# Mutating a minibinder against LexA

The target is the LexA DNA binding domain protein from Enterobacterales.

Target sequence: MQAITKKQREVLEFIKGYIRTQGMAPTLYEIADGMDFKSPNAAANHVTALEKKGAISVRRGVSRGITVMNELRTPLSIPDTADSSYWFDGVFQHMRYERDVYKSIKMAGLEVAGKSWGGE

Starting minibinder: SEKDEILREGLKELLEEFKEIGEEYVKDLEEAREELPEEEAAEVIKELSKEAVKKYQEAPEKFREVVREVQQ

Predicted structure:
């Protein structure tokens, strides 16, 4: 799952909470109402972005067809320490490697529970 | 959720482990450059890099195992 914006995360959490309390997925109208969006079209844009990034799946032709993806869409891929981009003049570039590991974790969608990385 | 808490704890441990590995690595590199002639320092630095790489390979693997357990 690709990184999602702060607003997109808020929408995702609303959807998860709605399913938890109501036992069914919200409609676009219910998302718009719950998130105080001006129209269902605004909700649709967020839902489309969340689907494109792998956070949810949407069944077409079904009014309550949103499913929250509980499993990672992208397997966690650990960067290869042997990659030449991590070596300069025989010295391992550890800070670049650390950053790429964190990037891989974000790409795998493992920020769902976390906030910004600066504070965890 | 319980899954989110497990992942958060695993990630916290990874962050802490990277910090420890990095601080030790930088310290060792600095000492080699300060204490040895340039040619000898270069050879020691290659070995220090290899040792650091082993730790950098292992730490994320522990976190990957946490992820796999949560996925099941």
């Amino acid at each position: 799952m690709q990184a999602i914006t702060k607003k997109q995360r808020e929408v995702l959490e609303f959807i998860k909470g709605y399913i938890r309390t109501q036992g069914m997925a919200p409609t676009l109208y219910e998302i718009a109402d719950g998130m105080d969006f001006k129209s269902p079209n605004a909700a649709a844009n967020h839902v489309t972005a969340l689907e494109k990034k792998g956070a949810i799946s949407v069944r077409r032709g079904v009014s309550r067809g949103i499913t929250v993806m509980n499993e990672l869409r992208t397997p966690l891929s650990i960067p290869d320490t042997a990659d030449s981009s991590y070596w300069f003049d025989g010295v391992f570039q550890h800070m670049r490697y650390e950053r790429d590991v964190y990037k891989s974790i974000k790409m795998a969608g493992l920020e769902v529970a976390g906030k910004s990385w600066g504070g965890e | 959720s319980e899954k989110d808490e497990i992942l958060r704890e695993g990630l916290k441990e990874l962050l802490e482990e990277f910090k420890e590995i990095g601080e030790e690595y930088v310290k060792d590199l600095e000492e080699a450059r300060e204490e040895l002639p340039e040619e000898e320092a270069a050879e020691v630095i290659k070995e220090l890099s290899k040792e650091a790489v082993k730790k950098y390979q292992e730490a994320p693997e522990k976190f990957r195992e946490v992820v796999r357990e949560v996925q099941q």

All structures and outcomes here come from computer modelling and have not been checked by experiment.

1. What does K19->D/R64->M, a mutation in each of the binder's two helices, do to the starting design? Predicted binding is stronger, and this variant becomes the current lead. R64 hydrogen-bonds to the backbone of target L76 and touches I78. Methionine gives up that bond but lies against both side chains, a plausible match for a greasy loop. Binder L11 also gains contact with target Y102, L110 and E111, while binder F18 loses Y102. D19 trades an unengaged lysine for a negative charge near the target's E98, which looks unhelpful, although the two mutations cannot be judged separately.

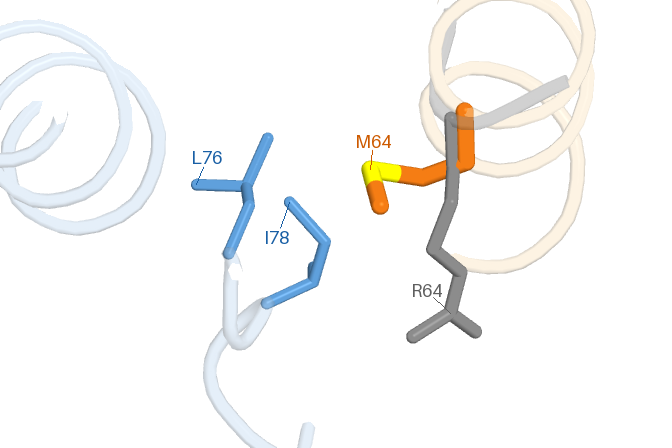
R64->M near target L76 and I78, with the old binder overlaid on the new pose, the old side chain in gray, the new one in orange and target residues in blue. Throughout, dashed lines are the polar contacts of just the one model drawn; a bond that most other predictions lack is treated as absent in the text.

2. How does L7->P/F63->L compare with the current lead? It ranks lower, and the binder shifts on the target. F63, in the second helix, rests against target L76, I105 and L110, whereas leucine only grazes I105. P7 keeps the leucine's contact with target L110, but proline lacks the backbone NH that a helix uses for hydrogen bonding. It may therefore distort the start of the first helix, where binder L11 loses target Y102 and E111.

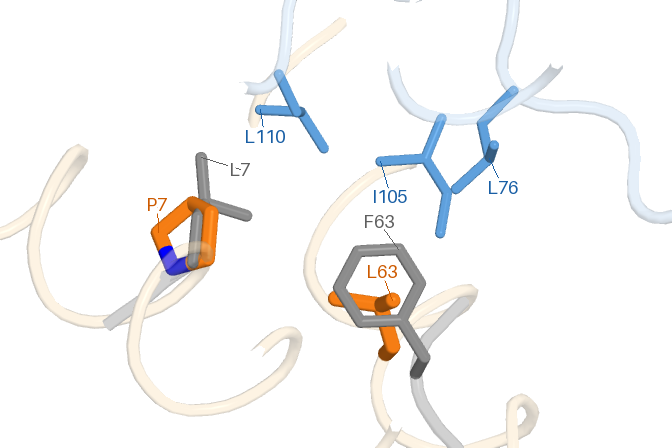
F63->L and L7->P, shown with target L76, I105 and L110.

3. What about L15->F/Y25->F, both in the first helix? The result is a large predicted loss. F15 keeps the leucine's contacts with target Y102 and W117 and adds I105, while binder L11 loses Y102, so the bigger ring may be crowding this spot. F25 lacks the hydroxyl that bonds tyrosine to the backbone of target F92, and it touches V91 and H94 instead of F92 and H94. This variant alone cannot apportion the loss.

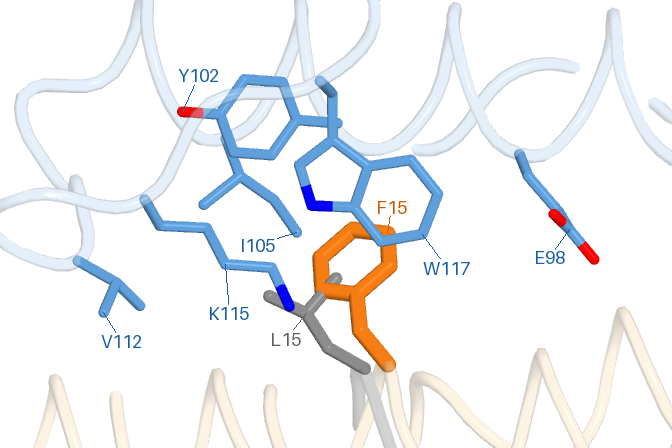
L15->F among target E98, Y102, I105, V112, K115 and W117.

4. Does M64->L/E69->A, late in the second helix, make a difference? Predicted binding is essentially unchanged. Leucine covers target L76 and I78 as methionine does, suggesting that either nonpolar side chain serves. Position 69 has no lasting contact with the target as glutamate or alanine. The current lead keeps M64.

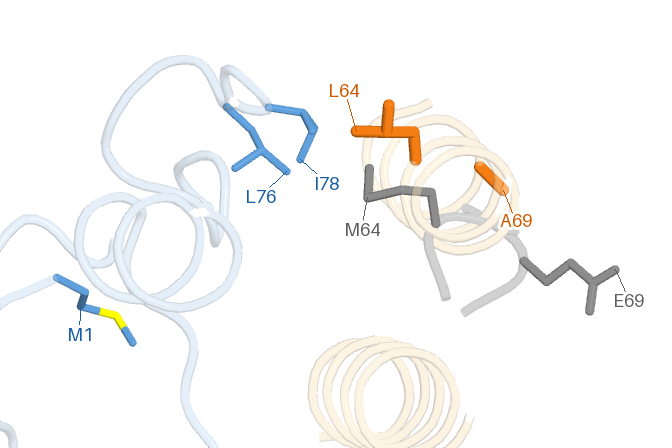
M64->L and E69->A, shown with target M1, L76 and I78.

5. Where does Y25->Q/V53->M land? It ranks far lower, and the model cannot place the binder reliably, so the new contacts are unknown. In the current lead, Y25 lies against target F92 and H94, and V53 nestles among T81, W87 and F92. Glutamine removes an aromatic ring, and methionine puts a long chain where a compact one fits. Either could upset the fit around F92.

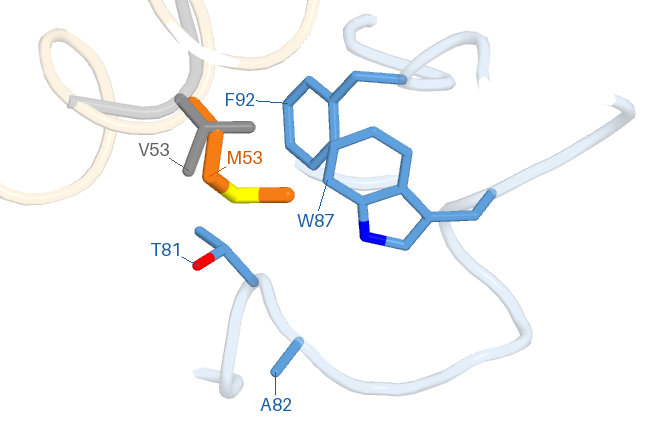
V53->M overlaid on the earlier design's pose, with target T81, A82, W87 and F92.

6. How does E9->K/M64->K/V70->I fare? Predicted binding is much weaker. K64 still reaches target L76 but loses I78, and its charge probably suits this nonpolar patch less well than methionine or leucine. Position 9 stays clear of the target, and I70 merely brushes target M1. Binder L11 loses target L110 and E111, though binder P60 gains V101 and V67 gains L110. Lysine at 64 is a reasonable suspect, but it is not tested alone.

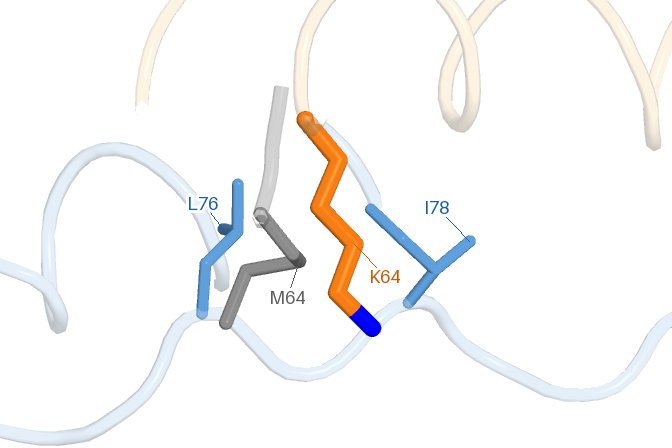
M64->K beside target L76 and I78.

7. What comes of K12->Y/V67->F/R68->M? This one is a predicted loss. In the first helix, Y12 makes fuller contact with target V112 than lysine does. In the second, F67 meets target L76 and A108 in place of valine's L72, and position 68 remains unengaged. Binder L11 loses target Y102 and E111, while F18 picks up Y102. The new rings may be rearranging the fit without improving it, but the contacts give no clear cause.

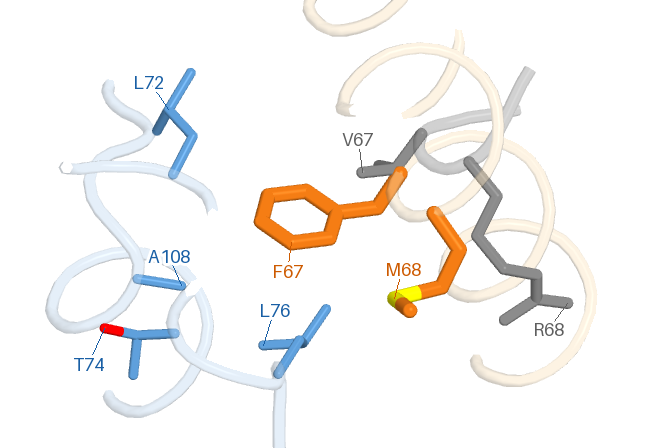
V67->F and R68->M, shown with target L72, T74, L76 and A108.

8. And I45->V/P60->V/E69->T, all in the second helix? The model predicts a gain, and this variant takes over as the current lead. V45 sits against target V91, which isoleucine only skims. V60 keeps proline's contact with target I78 and restores a backbone NH, which may let the helix settle more regularly. T69 has no steady partner. Binder S49 adds side-chain contact with target F92, while Q57 loosens against T81 but keeps its hydrogen bond. The credit belongs to the mutations as a group.

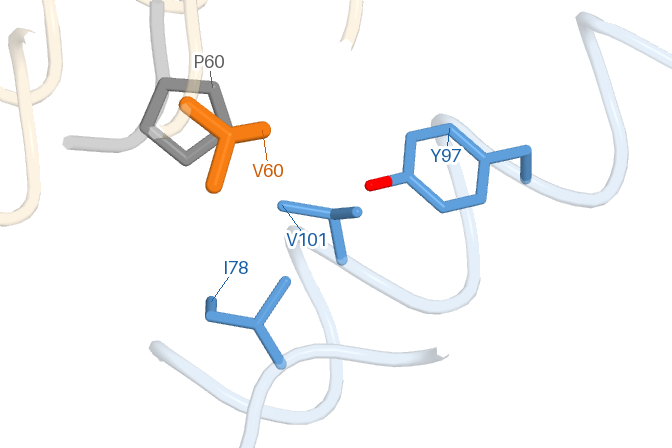
P60->V beside target I78, Y97 and V101.

9. Does E13->Q/K46->R/Q57->D move the new lead? The ranking holds steady. In the second helix, R46 lies against target G90 just as lysine does, and the shorter D57 still hydrogen-bonds to target T81. Both replacements seem to preserve the chemistry their sites use. Position 13 makes no lasting contact either way.

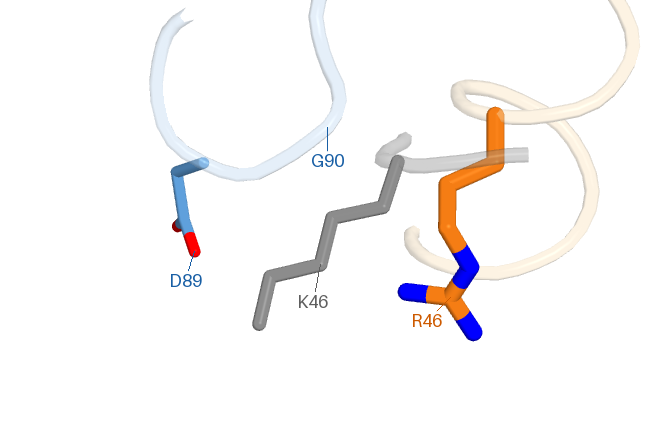
K46->R next to target D89 and G90.

10. What happens with E17->D/Y25->F in the first helix? There is no real change in predicted binding. F25 loses the hydrogen bond to the backbone of target F92, but its ring stays against F92 and H94. Position 17 is off the interface. The hydroxyl thus appears dispensable, which points to L15->F as the likelier problem in variant 3, although that variant was built on an earlier lead.

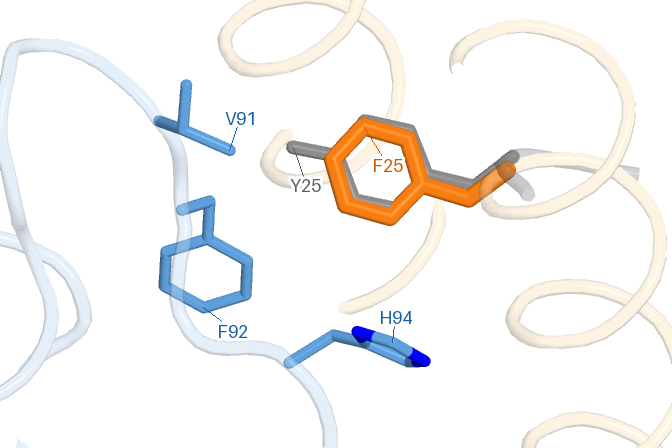
Y25->F with target V91, F92 and H94.

11. How does Y25->F/Q57->D/F63->L turn out? It ranks level with the current lead. F25 again keeps its ring contacts without the hydrogen bond, and D57 bonds to target T81. L63 holds on to target I105 but loses L110. Binder L11 loses target Y102, E111 and V112, while F18 gains Y102. Since leucine is tolerated at 63 here, the proline at 7 becomes the more probable cause of the predicted loss in variant 2.

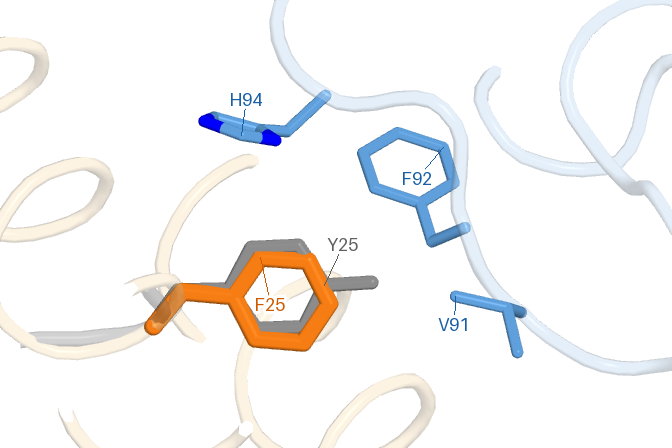
Y25->F with target V91, F92 and H94, the old binder overlaid on the new pose.

12. What is the effect of Y56->S/V60->I/Q71->R, along the second helix? Predicted binding weakens. Y56 spans target F92, H94, Y97 and E98 and hydrogen-bonds to E98, whereas the small serine has only glancing contact with F92 and Y97. I60 adds target Y97 and V101 to its contact with I78, and binder D19 forms a salt bridge with target K115. Position 71 stays at the fringe of target L72. The missing tyrosine most likely outweighs these additions.

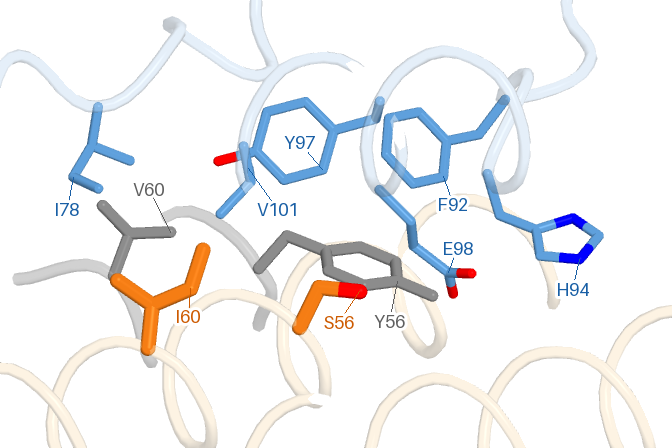
Y56->S and V60->I among target I78, F92, H94, Y97, E98 and V101.

13. Does the pair E20->K/Y25->F change anything? The prediction hardly moves. The charge reversal at 20 falls on a first-helix position with no steady target partner. F25 once more rests against target F92 and H94, consistent with the ring mattering more than the lost hydroxyl.

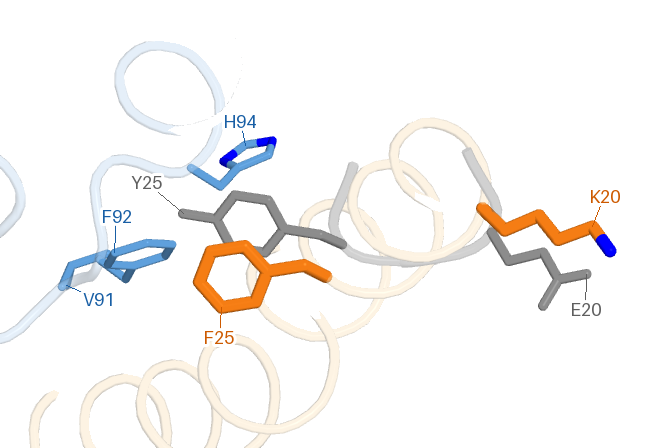
Y25->F and E20->K, shown with target V91, F92 and H94.

14. What follows from L15->A/K46->R? Predicted binding is comparable to that of the current lead. Despite its size, A15 still touches target Y102 and now also meets K115. Binder F18 gains Y102 as L11 loses it, and R46 keeps the contact with target G90. Set beside variant 3, this suggests that position 15 copes better with shrinking than with growing.

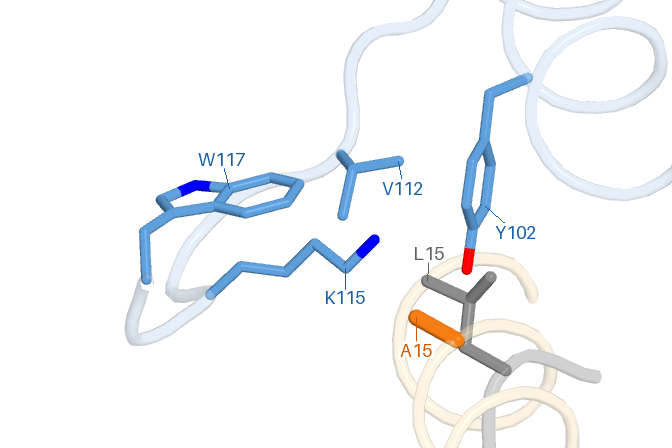
L15->A among target Y102, V112, K115 and W117.

15. How does the first helix take E5->R/Y25->F/E30->R? The model sees neither gain nor loss. Positions 5 and 30 have no lasting target contact with either charge, and F25 stays against target F92 and H94 without tyrosine's hydrogen bond. Binder R8 makes a new hydrogen bond to the backbone of target E111, with no evident benefit.

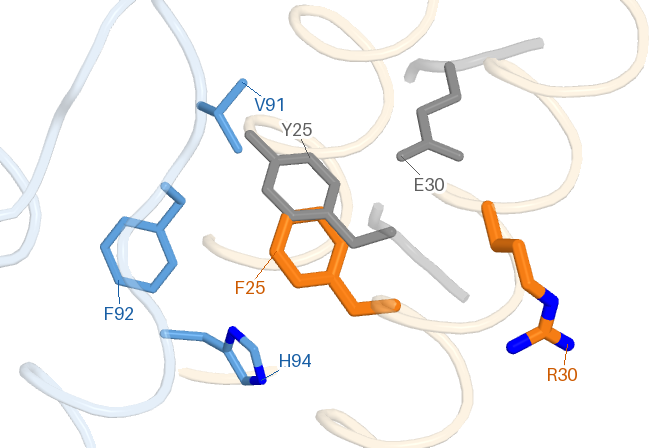
Y25->F and E30->R, shown with target V91, F92 and H94.

16. What does Y25->F/K46->R give? It ranks alongside the current lead. The phenylalanine ring meets target F92 and H94, and arginine offers target G90 a long side chain much like lysine's. Only the hydrogen bond from position 25 goes missing, again at no apparent cost.

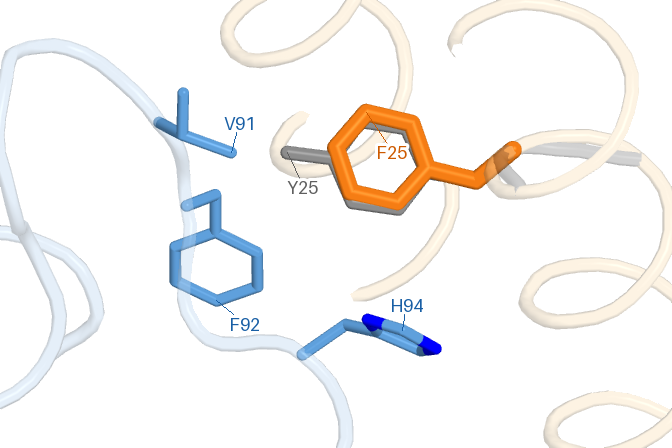
Y25->F with target V91, F92 and H94, the old binder superimposed on the new pose.

17. How about K46->R/E61->A, both in the second helix? Predicted binding stays where it is. R46 maintains the contact with target G90. Position 61 neighbors the interface residue V60 but does not itself engage the target, which probably explains why its charge can go.

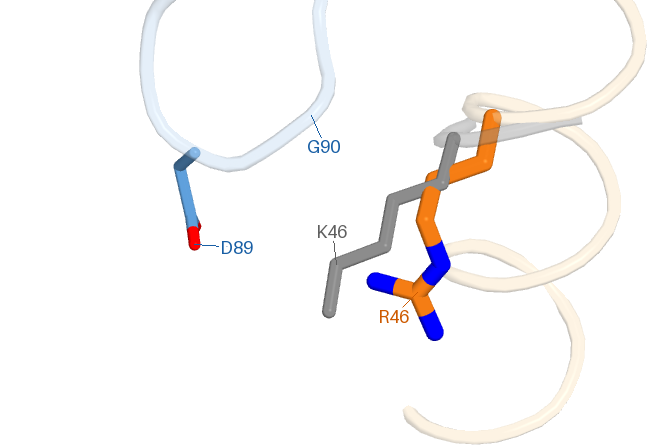
K46->R beside target D89 and G90.

18. Where does L15->A/Y25->F/E39->G rank? It comes out about even with the current lead. A15 keeps target Y102, and F25 keeps F92 and H94, minus the hydrogen bond. Binder F18 again gains Y102 as L11 loses it, and binder F63 picks up target L76. Glycine tends to loosen helices, but position 39 in the second helix is off the interface and seems to tolerate it.

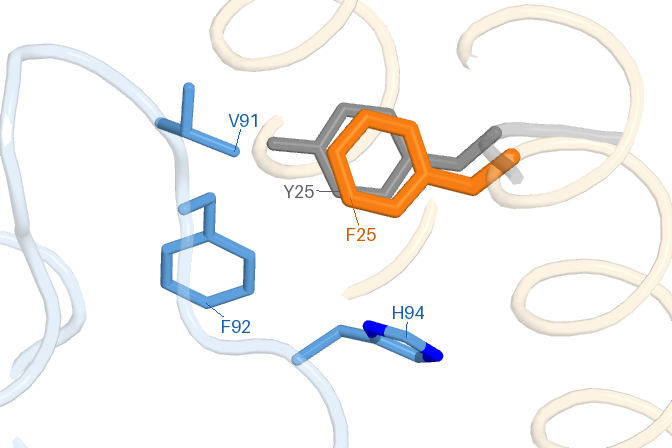
Y25->F alongside target V91, F92 and H94.

The best design overall is variant 8, which carries K19->D/I45->V/P60->V/R64->M/E69->T. Its predicted binding is stronger than the starting design's, and the model is confident in its interface.

Final sequence: SEKDEILREGLKELLEEFDEIGEEYVKDLEEAREELPEEEAAEVVKELSKEAVKKYQEAVEKFMEVVRTVQQ

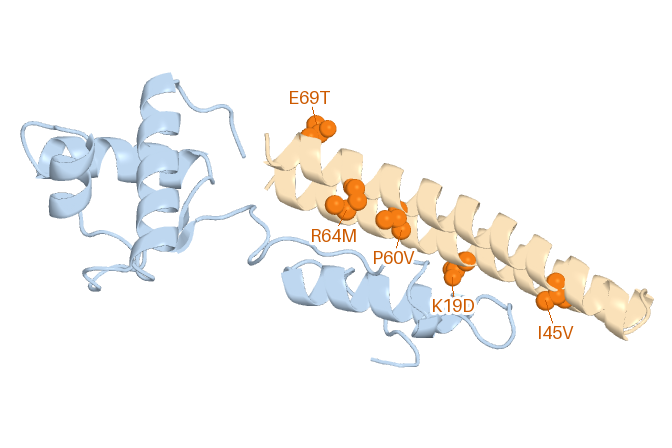
The whole final complex, with the target in pale blue, the binder in pale orange and the side chains that differ from the start as orange spheres.

For this target, the predictions favor a largely nonpolar binder face that covers the helix running through H94 to I105 and the loops on either side. Around target W87, V91, F92 and H94, they favor an aromatic ring at binder position 25, either tyrosine or phenylalanine, and compact valines at 45 and 53. Binder S49 hydrogen-bonds to the F92 backbone, and Y56 joins this patch to target Y97 and E98. Lysine or arginine serves at binder 46, and glutamine or aspartate at 57.

The target's L76 and I78 appear to want nonpolar partners, with valine at binder 60 and methionine or leucine at 64. Binder L7, L11, L15, F18 and F63 cover the surface formed by target V101, Y102, I105 and L110, with alanine tolerated at 15 and leucine at 63.

The changes to avoid are inferred from variants with several mutations: proline at binder 7, a bulky ring at 15, serine at 56, lysine at 64, glutamine at 25 together with methionine at 53, and the combination of tyrosine at 12, phenylalanine at 67 and methionine at 68. Changing charges away from the interface generally does little to predicted binding.